Biochemist: The target is a putative gamma-glutamylcyclotransferase from Acetobacteraceae, and the site is a patch of helices, loops and a strand. The binder is an antibody Fv.

Target sequence: MRVFLYGTLLDPRVLAARAGRHGLRGVPAILPGWRRVALRGQPYPTLLRARCHSVHGLVVTLAGAPLRRLHAYEGAAYRLRPVRLRLSRGRLAALAWIAHPALAAAGSPWRTLP

Starting design: VH: EVQLVQSGAEVKKPGSSVKVSCKASGGTFESLYSSWVRQAPGQGLEWMGGISPQVDLANYAQKFQGRVTITADESTSTAYMELSSLRSEDTAVYYCARLLESEIEVHYSWGQGTLVTVSS VL: NFMLTQPHSVSESPGKTVTISCTRSSGSIRYDAVYWYQQRPGSAPTTVIYRNDFRPSGVPDRFSGSIDSSSNSASLTISGLKTEDEADYYCQSREEGSNIYVFGGGTKLTVL

The predicted pose of the binder on its target:
Amino acid sequence: MRVFLYGTLLDPRVLAARAGRHGLRGVPAILPGWRRVALRGQPYPTLLRARCHSVHGLVVTLAGAPLRRLHAYEGAAYRLRPVRLRLSRGRLAALAWIAHPALAAAGSPWRTLP
Amino acid sequence: EVQLVQSGAEVKKPGSSVKVSCKASGGTFESLYSSWVRQAPGQGLEWMGGISPQVDLANYAQKFQGRVTITADESTSTAYMELSSLRSEDTAVYYCARLLESEIEVHYSWGQGTLVTVSS
Amino acid sequence: NFMLTQPHSVSESPGKTVTISCTRSSGSIRYDAVYWYQQRPGSAPTTVIYRNDFRPSGVPDRFSGSIDSSSNSASLTISGLKTEDEADYYCQSREEGSNIYVFGGGTKLTVL
Repeated sequence: MRVFLYGTLLDPRVLAARAGRHGLRGVPAILPGWRRVALRGQPYPTLLRARCHSVHGLVVTLAGAPLRRLHAYEGAAYRLRPVRLRLSRGRLAALAWIAHPALAAAGSPWRTLP
Repeated sequence: EVQLVQSGAEVKKPGSSVKVSCKASGGTFESLYSSWVRQAPGQGLEWMGGISPQVDLANYAQKFQGRVTITADESTSTAYMELSSLRSEDTAVYYCARLLESEIEVHYSWGQGTLVTVSS
Repeated sequence: NFMLTQPHSVSESPGKTVTISCTRSSGSIRYDAVYWYQQRPGSAPTTVIYRNDFRPSGVPDRFSGSIDSSSNSASLTISGLKTEDEADYYCQSREEGSNIYVFGGGTKLTVL
């Protein structure tokens, strides 16, 4: 399963720790047509559809226990949703953890926790 | 209006098992997370476990590990909890608490509760 | 492993404001969302606040939630108290990076 990372899991130490597995390799990818925002009342990110915007991140291949541990880390409010990525060598279908739009702080770009 | 309807009260003998259901109705909903919470007479709320159906991820409180199984049937919008090796101290009201989404909003809903009485 | 500590009981007069605290023993309160539930005697719980400060549809705006990082606590505030607000209130959060959840011990609110 290919998963696009755009938030706290972009830090490779966080990714390894939360997946319970070292050596997970991310490939740079762009998600066009979306923007990264904070959740309402919280400093964690989600995505909203937005024309003429894009999100930079990493795509990783996940399955089994690493995927389940990362899903637990993201939390119950997030759903894996299909996205289409742009890579240096073309397009790729993937999934991303995205919260329901009703939970998004549309006017608040996501920032790293202090 | 989201309604979570649980199966009816049960009287069980020690050593047996119980399976409680929790069906979502009142619209079209997708389940993000379904959890089970119990409350013994005169006590507070106790989290037992929950399931994220999209990745078939169930987690349990350590106290119940090995005795509880939580499952979901997305085709019927129903969550299940099965508790085995019942003891008298398992007498409690069992609640489902579910995070559900519709097209426009997210619902954090509780079932009506299911009384399970364990007695000889 | 962490605990959520709530006062055992609070009381206040109708029309006044009450705040119920929920203190997290380890890990920062900022990272894992806090939920608040109301349970009237003989009834199932209902959700009054989710994800720190969201009100579900149908919950009066006199219910509000907040986070205080300096005290590592969450608060449920009920303004304009009504006798119907007399209930037990529970906070809930999760162990960081997992799907393991913990409830606070509950607070009995009495409206005198």

How do the two meet?

Structural biologist: Every structure and outcome here comes from prediction, and none from measurement. H: and L: mark the binder's heavy and light chains, each numbered sequentially, and unprefixed residues belong to the target. The heavy chain covers helical R68, H71 and A72, strand residues R79 to R81, and A76, H100 and L103. The light chain meets the loop from R40 to Y44 and also reaches R18, A72, Y73, A77 and L103.

Biochemist: The first trial is H:Q54M, in CDR-H2. What happens?

Structural biologist: The predicted effect is strongly negative. The glutamine lies against R79 and L80 and hydrogen-bonds to the L80 backbone. With methionine, no reliable binding pose emerges. Methionine is similar in length but has no amide, so losing that hydrogen bond is a plausible cause.

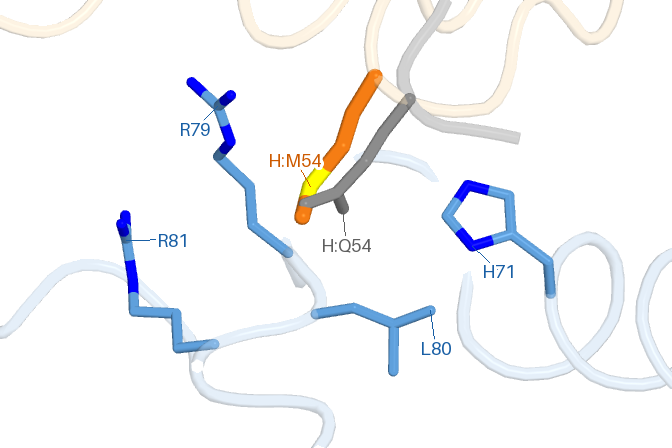
H:Q54M is shown near H71, R79, L80 and R81, with the old side chain gray, the new one orange and target residues blue. The close-ups each come from a single predicted structure, whose polar contacts are dashed; only those that persist from model to model count as bonds in the text.

Biochemist: What about H:L99T in CDR-H3, L:Y31L in CDR-L1 and L:N99F in CDR-L3?

Structural biologist: Predicted binding is about unchanged, so the starting design stays. The smaller H:T99 gives up leucine's contact with A76. L:L31 rests on P43 instead of Y44, and its backbone hydrogen bond moves from Y44 to Q42. L:F99 spreads beyond A72 to H71, G75 and A76, while H:S52 gains a hydrogen bond to H71. Gains and losses may cancel.

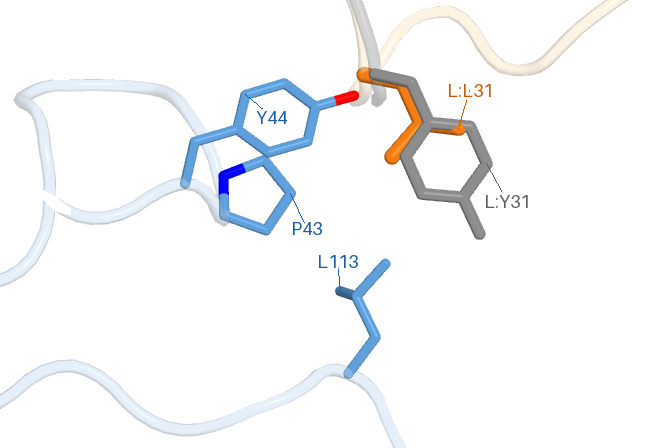
L:Y31L is shown with P43, Y44 and L113.

Biochemist: And H:E101Y and H:S102A in CDR-H3, with L:F54N in CDR-L2?

Structural biologist: That variant is predicted to bind far more weakly. Beforehand, H:E101 forms salt bridges with R79 and R81 and touches H100, H:S102 makes a backbone hydrogen bond to H100, and L:F54 lies against R40 and L103. Afterwards, the binder cannot be placed with confidence. Removing an acid beside arginines could be costly, but the swaps cannot be judged separately.

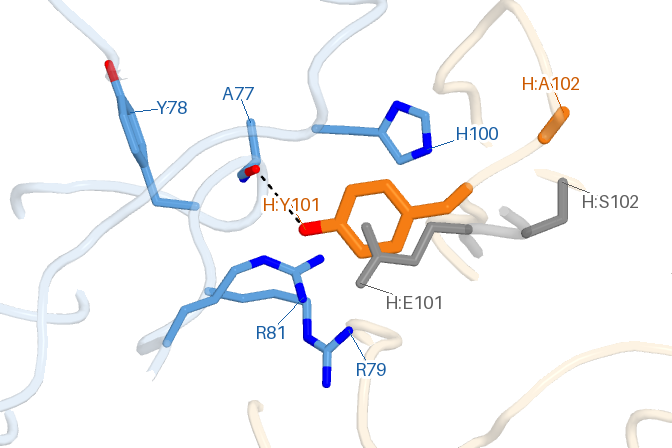
H:E101Y and H:S102A are shown with A77, Y78, R79, R81 and H100.

Biochemist: How does H:V55I in CDR-H2 fare alongside L:N52Y in CDR-L2 and L:R94K in CDR-L3?

Structural biologist: The predicted effect is negative. H:I55 touches H71 as valine does. L:Y52 leans on G41 and Q42 but loses asparagine's hydrogen bond to the G41 backbone. L:K94 only grazes A72, Y73 and G75, whereas arginine hydrogen-bonds to the backbone of A72 and Y73. Those lost bonds may explain the result, though no swap is isolated.

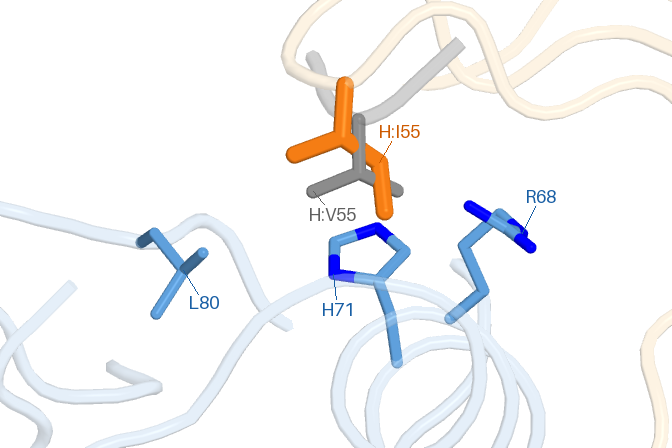
H:V55I is shown with R68, H71 and L80.

Biochemist: What does H:S52I, in CDR-H2, do?

Structural biologist: This variant is predicted to bind more tightly and becomes the best design so far. Serine hardly reaches H71, while isoleucine settles against it, probably giving the ring a larger nonpolar surface to rest on. The gain comes even though H:E101 loses its salt bridge to R79, and L:Y50 and L:F54 lose contact with L103.

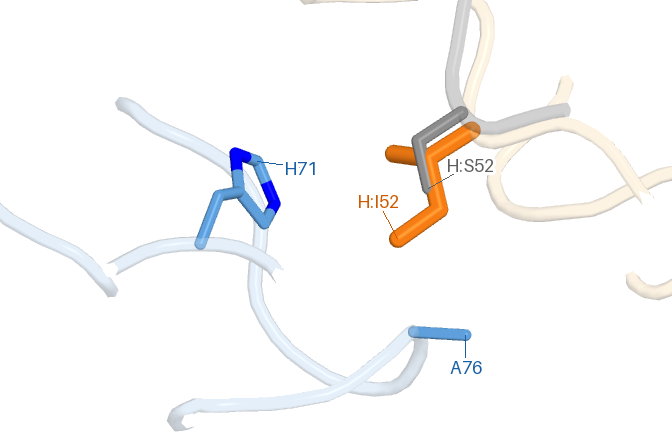
H:S52I is shown with H71 and A76.

Biochemist: With H:I52 carried forward, what comes of H:S102T in CDR-H3?

Structural biologist: Its predicted effect is negative, so serine stays. Threonine adds a methyl group and keeps the backbone hydrogen bond to H100. Elsewhere, H:V55 reaches R68, L:D53 forms a salt bridge with R40, and L:F54 regains L103. These contacts do not explain the decline.

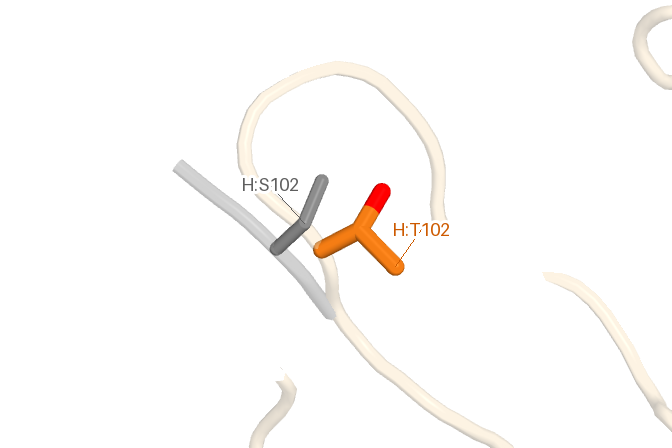
H:S102T is shown with no target residue close enough to draw.

Biochemist: And L:F54I, in CDR-L2?

Structural biologist: The predicted effect is roughly neutral, and the swap is not kept. Isoleucine sits against R40 just as phenylalanine does, suggesting that this contact needs no aromatic ring. L:Y50 picks up L103 and L:E96 forms a salt bridge with R18, without evident benefit.

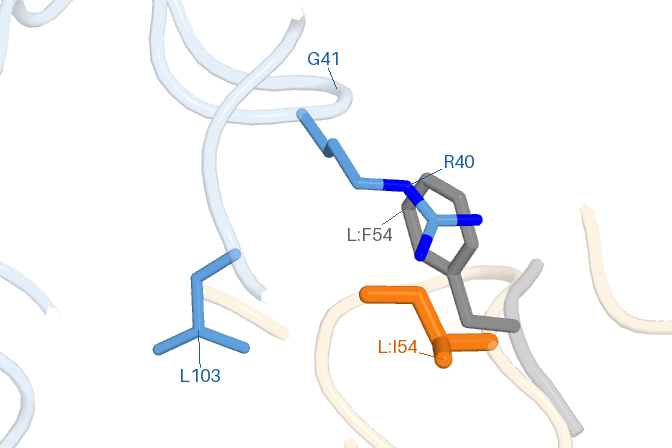
L:F54I is shown with R40, G41 and L103.

Biochemist: How does H:V55T, in CDR-H2, turn out?

Structural biologist: The design is predicted to bind far more weakly. Valine rests against H71, and the threonine variant has no dependable pose. The two side chains are nearly the same shape, but threonine has a hydroxyl in place of a methyl. That suggests this spot needs a nonpolar surface, perhaps because the hydroxyl would shed water without finding a partner.

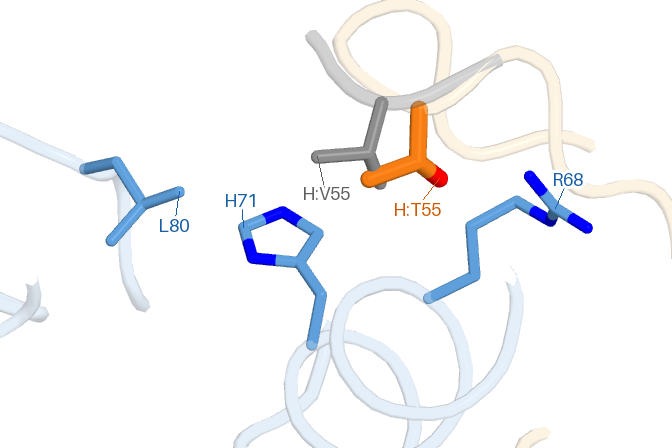
H:V55T is shown with R68, H71 and L80.

Biochemist: The next trial combines H:L57R in CDR-H2, H:L99F in CDR-H3 and L:N99D in CDR-L3. What is the result?

Structural biologist: The predicted effect is large and negative. In the best design so far, H:L57 lies against R68 and A72, H:L99 touches A76, and L:N99 hydrogen-bonds to the A72 backbone. The variant's placement is too uncertain to give new contacts. Arginine might repel R68, phenylalanine might crowd A76, and aspartate cannot donate a hydrogen bond as asparagine does. Any of these could contribute.

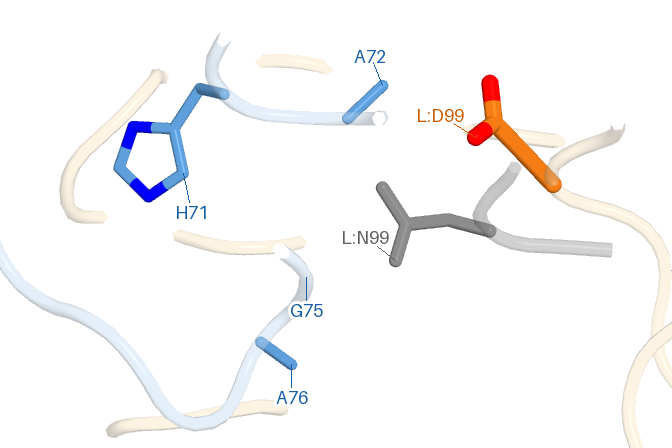
L:N99D, laid onto the earlier design's pose, is shown with H71, A72, G75 and A76.

Biochemist: What about H:E101W, in CDR-H3?

Structural biologist: It is predicted to bind more weakly. Tryptophan keeps contact with H100 and adds R79 and A99, but gives up the salt bridge to R81. H:Q54 also loses R79, and H:E103 loses its backbone hydrogen bond to H100. Aromatic bulk seems a poor substitute for charge here, which fits the earlier trial containing H:E101Y.

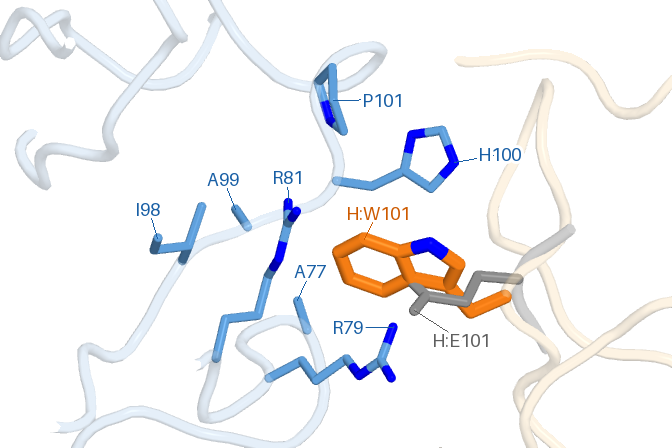
H:E101W is shown with A77, R79, R81, I98, A99, H100 and P101.

Biochemist: And L:A33L, in CDR-L1?

Structural biologist: Here the predicted effect is negative. Alanine only brushes Q42, and the larger leucine makes fuller contact with it. The contacts offer no clear reason for the setback.

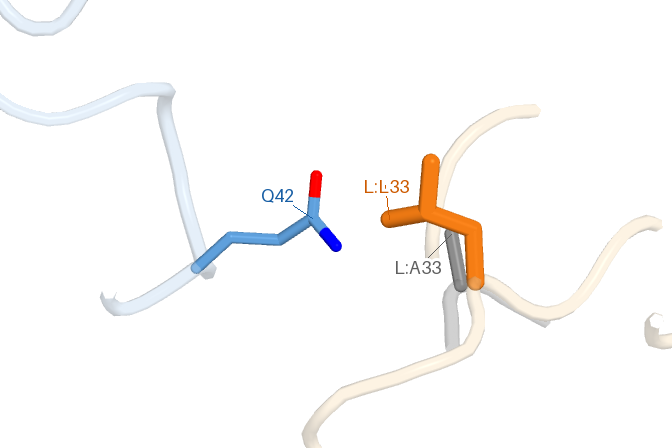
L:A33L is shown with Q42.

Biochemist: What happens with L:Y31M and L:D32E in CDR-L1, plus L:F54I in CDR-L2?

Structural biologist: The predicted effect is positive, and all three swaps enter the best design so far. L:M31 keeps tyrosine's contacts with P43 and Y44 and adds a backbone hydrogen bond to Q42. L:E32, one carbon longer than aspartate, turns a marginal contact with Q42 into a hydrogen bond. L:I54 still rests on R40. Since L:F54I alone is about neutral, the CDR-L1 pair is the likelier source of the gain, though neither swap can be singled out.

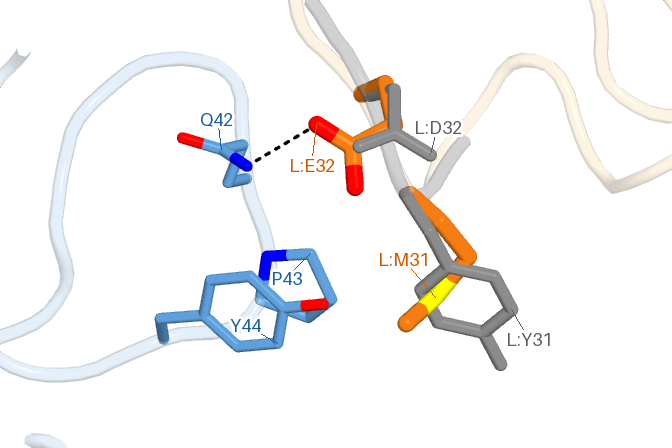
L:Y31M and L:D32E are shown with Q42, P43 and Y44.

Biochemist: From there, how do H:E101G and H:V106I in CDR-H3 fare with L:M31R in CDR-L1?

Structural biologist: The combination is predicted to bind more weakly. Glycine loses the R81 salt bridge and scarcely meets H100, while H:I106 keeps valine's contacts with H100 and L103. L:R31 retains the backbone bond to Q42, but leaves P43 and Y44 and brings positive charge near R18. H:L99 also loses A76, and H:E103 its backbone bond to H100. Poorer charge matching and lost packing may both matter.

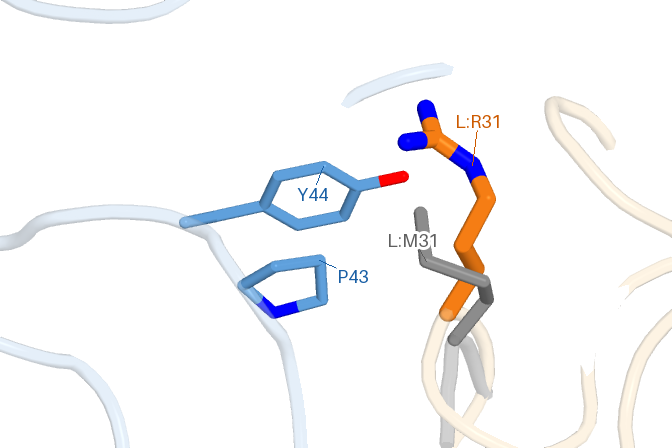
L:M31R is shown with P43 and Y44.

Biochemist: And H:V55L in CDR-H2, L:D53F in CDR-L2 and L:R94S in CDR-L3?

Structural biologist: Their predicted effect is strongly negative. Before the swaps, H:V55 nestles against R68 and H71, L:D53 skims R40, and L:R94 hydrogen-bonds to the backbone of A72 and Y73. Afterwards there is no convincing pose. Serine is probably too short to make arginine's bonds, but leucine's different shape or phenylalanine's bulk could also be responsible.

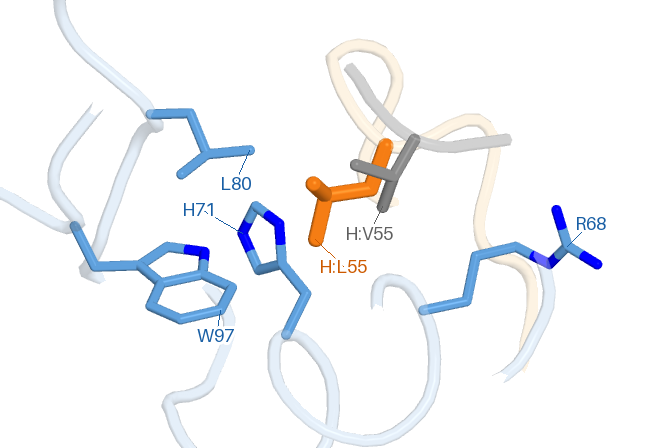
H:V55L, laid onto the earlier design's pose, is shown with R68, H71, L80 and W97.

Biochemist: Which design is best overall?

Structural biologist: The one carrying H:S52I, L:Y31M, L:D32E and L:F54I. It is predicted to bind far more tightly than the start, with moderate confidence in the modelled interface.

Final design: VH: EVQLVQSGAEVKKPGSSVKVSCKASGGTFESLYSSWVRQAPGQGLEWMGGIIPQVDLANYAQKFQGRVTITADESTSTAYMELSSLRSEDTAVYYCARLLESEIEVHYSWGQGTLVTVSS VL: NFMLTQPHSVSESPGKTVTISCTRSSGSIRMEAVYWYQQRPGSAPTTVIYRNDIRPSGVPDRFSGSIDSSSNSASLTISGLKTEDEADYYCQSREEGSNIYVFGGGTKLTVL

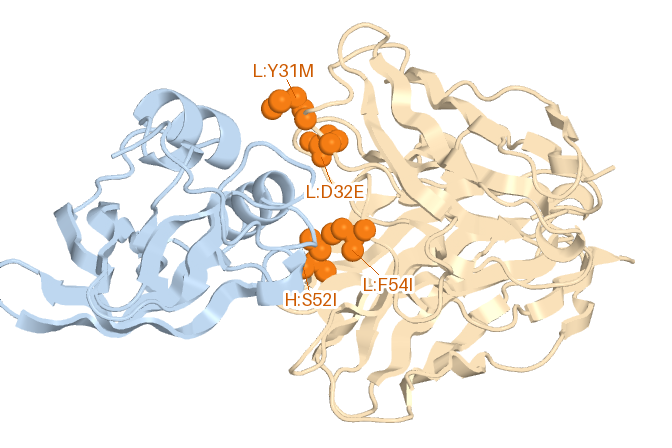
The whole final complex is shown with the target pale blue, the binder pale orange and the side chains that differ from the start as orange spheres.

Biochemist: So what does this target want from a binder?

Structural biologist: The predictions favor aliphatic side chains against the helix bearing R68, H71 and A72, supplied by H:I52, H:V55 and H:L57. They favor acids facing the strand's arginines, with H:E101 at R81 and the untested H:E30 at R79. Exposed target backbone appears to suit hydrogen-bonding side chains: H:Q54 at L80, L:N52 at G41, and L:R94 at A72 and Y73, although only H:Q54 is tested alone. Along the loop, the favored pairing is L:M31 against P43 and Y44 with L:E32 reaching Q42, while R40 accepts either phenylalanine or isoleucine at L:54.

The single swaps to avoid are H:Q54M, H:V55T, H:E101W, H:S102T and L:A33L. Less certainly, the combined swaps argue against replacing L:R94 or placing arginine near R18 or R68. Extra contact alone does not assure tighter predicted binding, so each side chain should match the polarity, charge and shape of the surface it faces.